# Side-chain swaps at an antibody interface with YutD

The target is YutD, a putative antitoxin from Bacillus subtilis. The site considered here is a helical stretch of acidic and hydrophobic side chains, together with neighbouring strands and loops.

Target sequence: MILIQNAEFELVHNFKDGFNEEAFKARYSDILNKYDYIVGDWGYGQLRLKGFFDDQNQKATFETKISTLDEYIYEYCNFGCAYFVLKRIRK

Starting antibody Fv: VH: QITLKESGPTLVKPTQTLTLTCTVSGFSVTSSGLNWIRQPPGKALEWLGVIFSSGTTHYNAAFMSRLTITKDNSKNQVVLTMNNMDPVDTATYYCARNSLGLGPRLLVYWGQGTLVTVSS VL: DIQMTQSPSSLSASVGDRVTITCKASQDIDDYLAWYQQKPGKAPKLLIYDASSRFTGVPDRFSGSGYGTDFTFTISSLQPEDIATYFCQQYYSKPLTFGQGTKLEIK

The two are predicted to dock like this:
């Protein structure tokens, strides 16, 4: 369980040990509070965070549905991109 | 258990259009990218393209002028359409799934393949 | 496109022998290299990914090594059930490309 800004997350995927809690907390911002998932990747040497919604979430757009995660990661894999997936825990 | 199965005609005449179907089970086509690959007899495998859950496709440039990959979510199927078939297109055609866990472009689960012969 | 050159094309060996197959990439692919086993009429099976990591359930006799352009696949002690075609694949960049395969037979 990862706690930040009153949000709780579960690490549900960790590719090539990409998850670093200190780096995650340093990059986290309140605009990410709305998402069901946070994905972090190291494709350009610095941690990048992107939010995704469950596919059935009314806020989801074409580019933010979690079912597009593999397409998103596919674009960055050219350089051995380490990444991780956090799922938001809701009370 | 994840499985993939290719189906379609085994004989096609030159200039005709090939349509092959990959039926998947143990996962949804809405949750994973699905690739088509072929192997001409005695030659290396050739990657044809991939379709993602969003419907977005990427094609090998060598085939993109005559290749279309589509999906049918209700049947859990991915469809390969290749126009203007030629005898050099004779090959065993496979579908295969991307991996999220081991490498984004790594092909982990493959179908058994189906041989398509293009002959007059 | 990244060309994968695999050698040898075919190989005969005895049970218990050490078998080595090589794969060369036309450009640096870091460790984005997989090895597959394919028996006649069957789906390819992933054996090795990231050049040296064994996939789940793959016996210890199968191993891989390499980084950059030169890669090696080894069966430390050949078993009768290892008769198959083996091929490498790069997944560094699109299009995905494959070695032509090595047909392995038992003497």
């Amino acid at each position: 369980m990862i706690l930040i800004q009153n949000a709780e997350f579960e690490l549900v995927h960790n590719f090539k040990d990409g998850f670093n809690e200190e780096a995650f907390k340093a990059r986290y911002s309140d605009i990410l509070n709305k998402y069901d998932y946070i994905v972090g990747d190291w494709g350009y040497g610095q941690l990048r965070l992107k939010g995704f919604f469950d596919d059935q979430n009314q806020k989801a757009t074409f580019e933010t549905k979690i079912s597009t995660l593999d397409e998103y990661i596919y674009e960055y894999c050219n350089f051995g991109c380490a990444y991780f997936v956090l799922k938001r825990i809701r009370k | 258990q994840i499985t993939l199965k290719e189906s379609g005609p085994t004989l096609v005449k030159p200039t005709q259009t090939l349509t092959l179907t990959c039926t998947v089970s143990g996962f949804s086509v809405t949750s994973s990218g699905l690739n088509w690959i072929r192997q001409p007899p005695g030659k290396a495998l050739e990657w044809l393209g991939v379709i993602f859950s969003s419907g977005t496709t990427h094609y090998n440039a060598a085939f993109m002028s005559r290749l279309t990959i589509t999906k049918d979510n209700s049947k859990n199927q991915v469809v390969l359409t290749m126009n203007n078939m030629d005898p050099v297109d004779t090959a065993t055609y496979y579908c295969a799934r991307n991996s999220l866990g081991l490498g984004p472009r790594l092909l982990v689960y493959w179908g058994q393949g189906t041989l398509v012969t293009v002959s007059s | 496109d990244i060309q994968m050159t695999q050698s040898p094309s075919s190989l005969s060996a005895s049970v218990g022998d050490r078998v080595t197959i090589t794969c060369k990439a036309s450009q640096d692919i870091d460790d984005y290299l997989a090895w597959y086993q394919q028996k006649p009429g069957k789906a390819p099976k992933l054996l090795i990914y990231d050049a040296s990591s064994r996939f789940t359930g793959v016996p210890d006799r199968f191993s891989g090594s390499g980084y950059g352009t030169d890669f090696t696949f080894t069966i430390s002690s050949l078993q009768p059930e290892d008769i198959a075609t083996y091929f490498c694949q790069q997944y560094y960049s699109k299009p995905l490309t494959f070695g032509q395969g090595t047909k392995l037979e038992i003497k």

All structures and binding outcomes here are predictions, with no experimental measurement behind them. Each variant is compared with the baseline, the best design so far. Residues are numbered sequentially along each chain, not by an antibody scheme.

## The binding loops and the target's strands and loops

Think of heavy-chain T56→Y, N98→I and L100→N with light-chain Y32→I as a predicted downgrade to binding. Neither this variant nor the starting design has a reliable placement on YutD, so contacts cannot explain the difference.

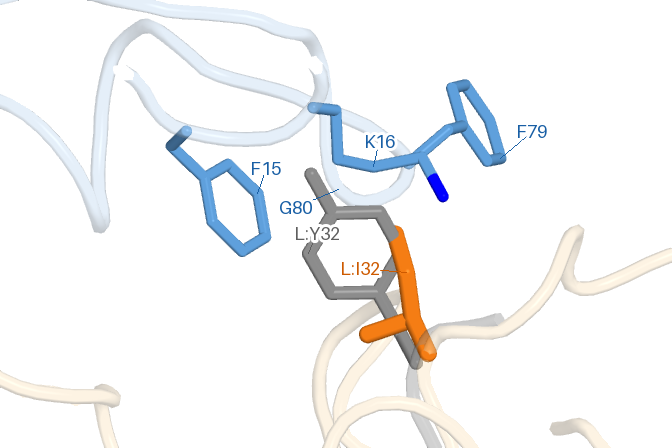
Light-chain Y32→I near target F15, K16, F79 and G80, with the old binder laid onto the new pose (old side chain gray, new orange, target residues blue). Here and below, any dashes link polar atoms that lie close in one sampled model; the discussion ignores those that don't recur across predictions.

The binder bearing heavy-chain F52→R, H58→F and G101→N with light-chain D50→W is predicted to underperform the baseline. Its placement is also uncertain, and the starting design is retained.

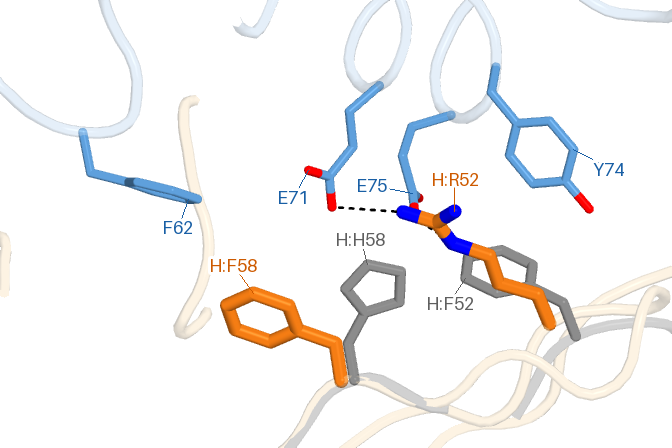
Heavy-chain F52→R and H58→F near target F62, E71, Y74 and E75, with the old binder laid onto the new pose.

Judged against the baseline, heavy-chain S53→G and G101→S with light-chain Y91→S confer improved predicted binding. A defined complex emerges, in which heavy-chain S101 grazes target H13 and F15 while the other two new residues make no lasting contact. The smaller side chains at those two positions may give the loops room to settle. All three swaps are carried forward.

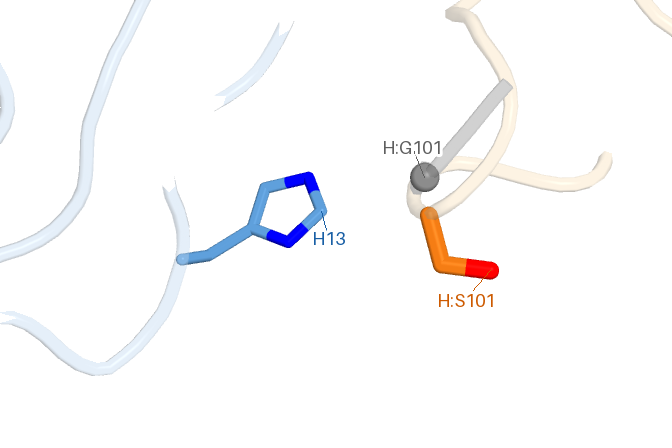
Heavy-chain G101→S beside target H13.

Think of heavy-chain S101→N with light-chain Y92→N and S93→Y as a downgrade to modelled binding. In the baseline, light-chain Y92 and S93 rest against target F79, and Y92 hydrogen-bonds to the backbone of target F79 and G80. The variant has no dependable pose, perhaps because moving the aromatic ring along by one position spoils this fit.

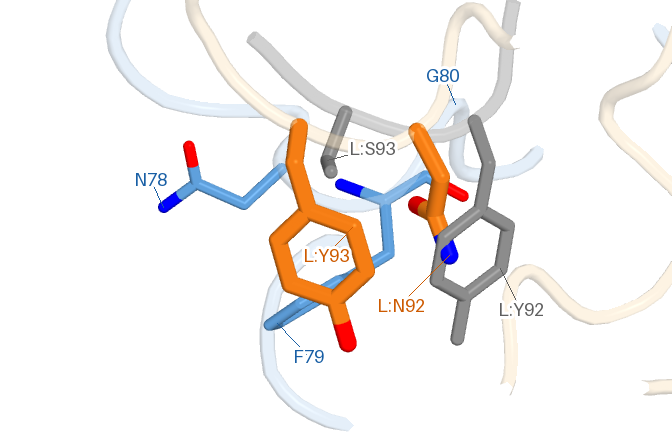
Light-chain Y92→N and S93→Y beside target N78, F79 and G80.

## The acidic helix and target K16

The binder bearing heavy-chain S32→N, H58→R and S99→D with light-chain Y32→D is predicted to outperform the baseline, and replaces it. Heavy-chain R58 forms a salt bridge with target E75, where histidine offered a hydrogen bond and packing against target Y74. Light-chain D32 trades the tyrosine's packing on target F15, K16 and G80 for a salt bridge to K16, while light-chain D50 loses its own. Heavy-chain N32 only brushes target D70, and heavy-chain D99 has no stable contact. Charge matching is a plausible cause, although no swap is tested alone.

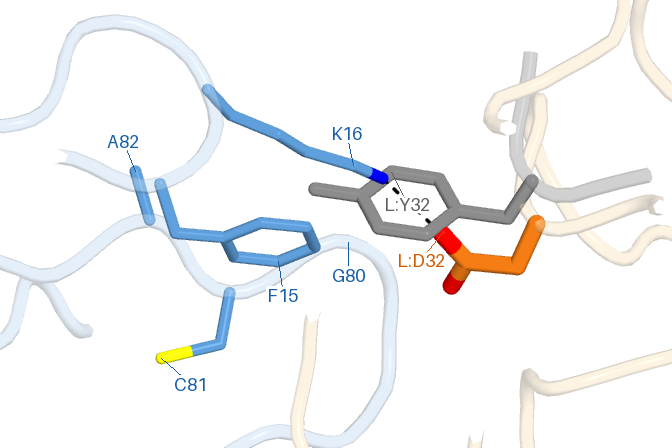
Light-chain Y32→D among target F15, K16, G80, C81 and A82.

Judged against the baseline, heavy-chain V29→L, S31→L and T56→G with light-chain F55→Y confer improved computed binding. Heavy-chain S31 only skimmed target D70, whereas leucine lies against target I66. This hydrophobic contact may outweigh the hydrogen bond and packing that heavy-chain T56 supplied to target E71. The other two positions make no steady contact, and all four swaps are kept.

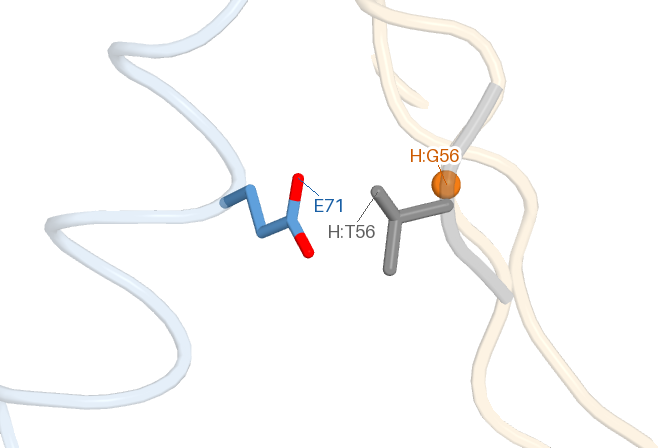
Heavy-chain T56→G beside target E71.

## The surface around target D70 and Y74

Think of heavy-chain V50→Y and P104→I as an expected downgrade to binding. Heavy-chain Y50 gains a hydrogen bond to target D70 but gives up valine's packing on target Y74. Heavy-chain P104 nestles among target I73, Y74, C77 and Y83; isoleucine reaches target D70 but loses C77 and Y83. Heavy-chain R105 also loses its hydrogen bonds to the target backbone, suggesting that proline's rigid ring helps shape the loop.

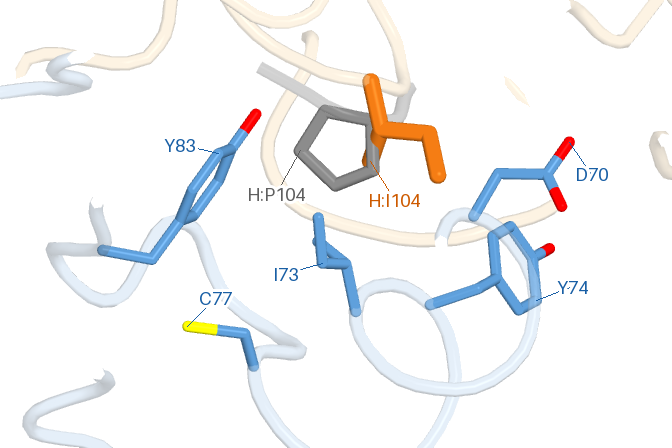
Heavy-chain P104→I among target D70, I73, Y74, C77 and Y83.

The binder bearing heavy-chain S54→Y with light-chain Y92→M and K94→Y is predicted to underperform the baseline by a wide margin. Heavy-chain Y54 adds packing on target F62, K65 and S67 but lacks serine's hydrogen bond to target E71. Light-chain M92 still contacts target F79, while light-chain Y94 stays on target Y74 but cannot replace lysine's salt bridge to target E75. The lost polar contacts may cost more than the added packing returns.

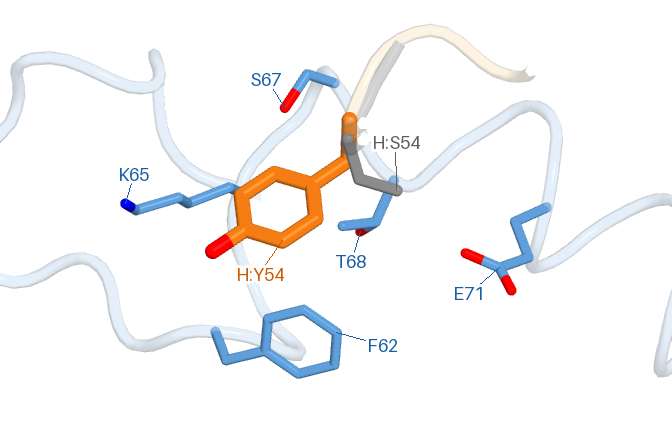
Heavy-chain S54→Y near target F62, K65, S67, T68 and E71.

Judged against the baseline, heavy-chain G53→S, G56→S and R58→Y with light-chain D30→S confer essentially no change in predicted binding. The heavy-chain serines add hydrogen bonds to target D70 and E71, possibly offsetting the loss of arginine's salt bridges to target E71 and E75. Light-chain position 30 stays peripheral. None of these swaps is kept.

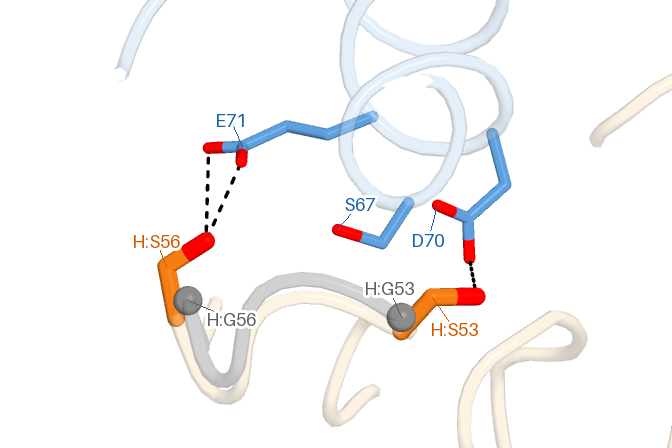
Heavy-chain G53→S and G56→S beside target S67, D70 and E71.

Think of heavy-chain F52→V and P104→L with light-chain D31→W and D32→W as a large predicted downgrade. The swaps remove the phenyl ring lying across target D70, E71 and Y74, the well-packed proline, and two salt bridges to target K16. No reliable pose remains, and the loss cannot be assigned to one swap.

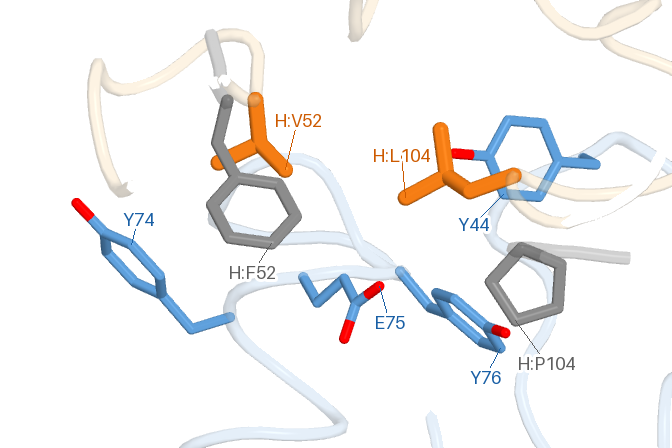
Heavy-chain P104→L and F52→V near target Y44, Y74, E75 and Y76, with the old binder laid onto the new pose.

The binder bearing heavy-chain L31→Y and G33→K with light-chain D32→T is expected to underperform the baseline. Heavy-chain K33 forms a salt bridge to target D70, but the backbone hydrogen bonds from heavy-chain G33 and G53 to that residue disappear, so lysine may crowd a spot that suits glycine. Heavy-chain Y31 also loses target I66, and light-chain T32 loses target K16 and G80.

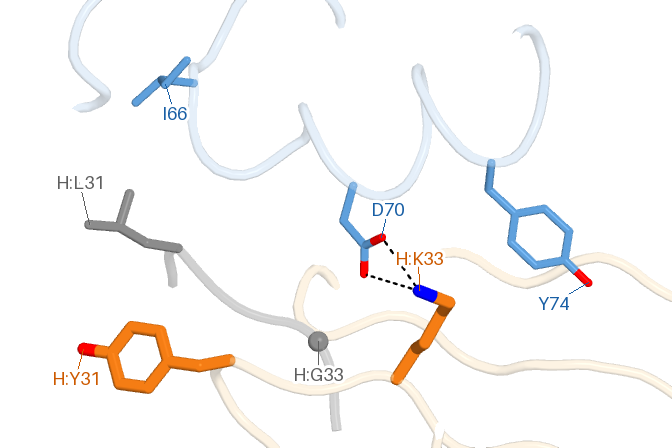
Heavy-chain G33→K and L31→Y near target I66, D70 and Y74.

Judged against the baseline, heavy-chain F52→Y, G53→H and R105→N confer sharply diminished predicted binding, with no trustworthy pose. Heavy-chain F52 and G53 sit against target D70, where extra bulk may not fit. Asparagine may also be too short to reproduce arginine's hydrogen bonds to the backbone of target Y74 and C77.

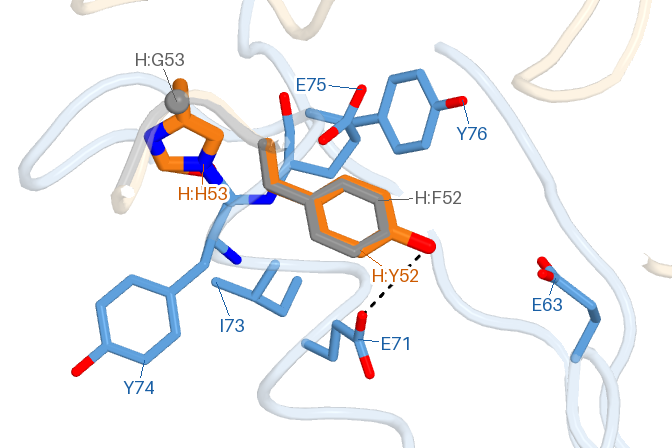
Heavy-chain F52→Y and G53→H near target E71, I73, Y74 and E75, with the old binder laid onto the new pose.

Think of heavy-chain G53→S and R58→H with light-chain L96→P as a downgrade to computed binding. Serine again adds a hydrogen bond to target D70, while histidine hydrogen-bonds to target E75 in place of arginine's two salt bridges. Losing those bridges was tolerated in the variant with heavy-chain Y58 and S56, so charge alone is an incomplete explanation. Light-chain position 96 only grazes target Y74 either way, although proline could distort its loop.

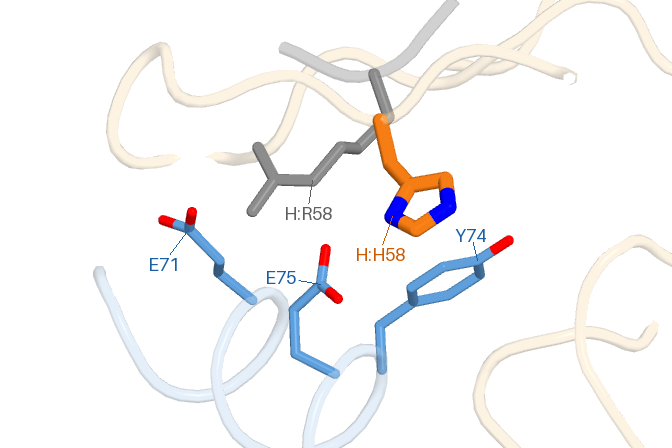
Heavy-chain R58→H beside target E71, Y74 and E75.

## The flanks of the helix

The binder bearing heavy-chain L100→Y, G103→R and R105→N is predicted to fall far below the baseline. Heavy-chain L100 fits against target H13, L69 and I73, and heavy-chain G103 lies near target F15 and Y83, so larger residues may clash. As in the other variant with heavy-chain R105→N, the pose becomes uncertain, which implicates that swap without isolating it.

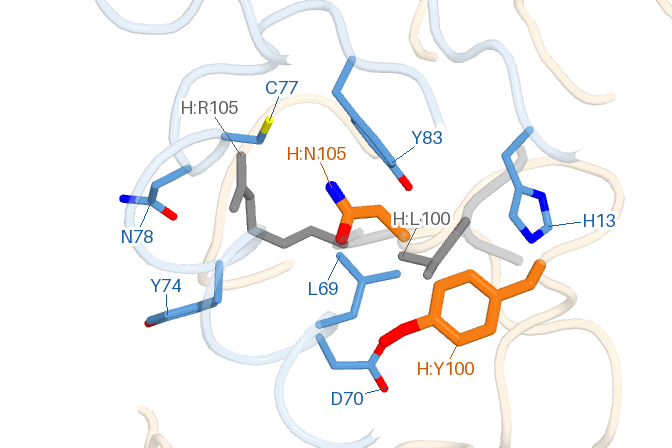
Heavy-chain L100→Y and R105→N near target H13, L69, Y74, C77 and Y83.

Judged against the baseline, heavy-chain S54→Y with light-chain D32→S confers improved predicted binding, and both swaps are kept. The tyrosine spreads over target F62, S67, T68 and E71, this time preserving hydrogen bonds to both S67 and E71. Light-chain S32 gives up the salt bridge to target K16, but light-chain D50 takes it over. The earlier large loss with heavy-chain Y54 therefore probably reflects the accompanying light-chain Y92→M or K94→Y.

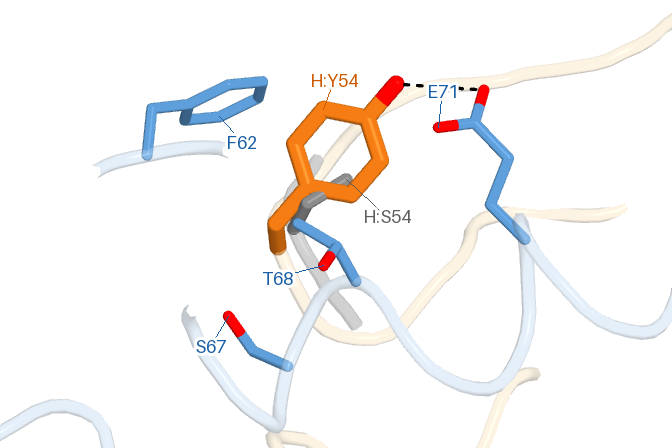
Heavy-chain S54→Y beside target F62, S67, T68 and E71.

## The whole interface

This last variant is the best design overall, with a confidently modelled interface and far better predicted binding than the start.

Its sequence: VH: QITLKESGPTLVKPTQTLTLTCTVSGFSLTLNGLNWIRQPPGKALEWLGVIFGYGGTRYNAAFMSRLTITKDNSKNQVVLTMNNMDPVDTATYYCARNDLSLGPRLLVYWGQGTLVTVSS VL: DIQMTQSPSSLSASVGDRVTITCKASQDIDDSLAWYQQKPGKAPKLLIYDASSRYTGVPDRFSGSGYGTDFTFTISSLQPEDIATYFCQQSYSKPLTFGQGTKLEIK

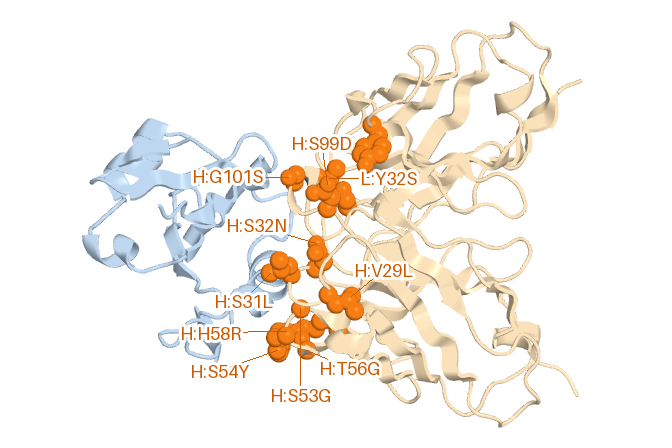
The whole final complex, with the target pale blue, the binder pale orange and side chains that differ from the start as orange spheres.

Along the target's helical stretch, the predictions favor leucine at heavy-chain 31 against target I66, and aromatic rings at heavy-chain 52 and 54. Small residues at heavy-chain 33 and 53 let the backbone reach target D70. Heavy-chain L100 and P104 supply hydrophobic packing around target I73, heavy-chain S101 hydrogen-bonds to target H13, and the long heavy-chain R105 reaches target Y74, C77 and N78.

They also favor matched charges: heavy-chain R58 and light-chain K94 facing the target's E71/E75 patch, and light-chain D31 and D50 facing target K16. Light-chain Y92 and S93 cover target F79.

Because the swaps come in groups, the cautions are inferences. The predictions argue against bulky residues at heavy-chain 33, 53 and 103, against replacing heavy-chain F52, L100, P104 or R105 or light-chain Y92, and against removing a salt bridge without a compensating polar contact.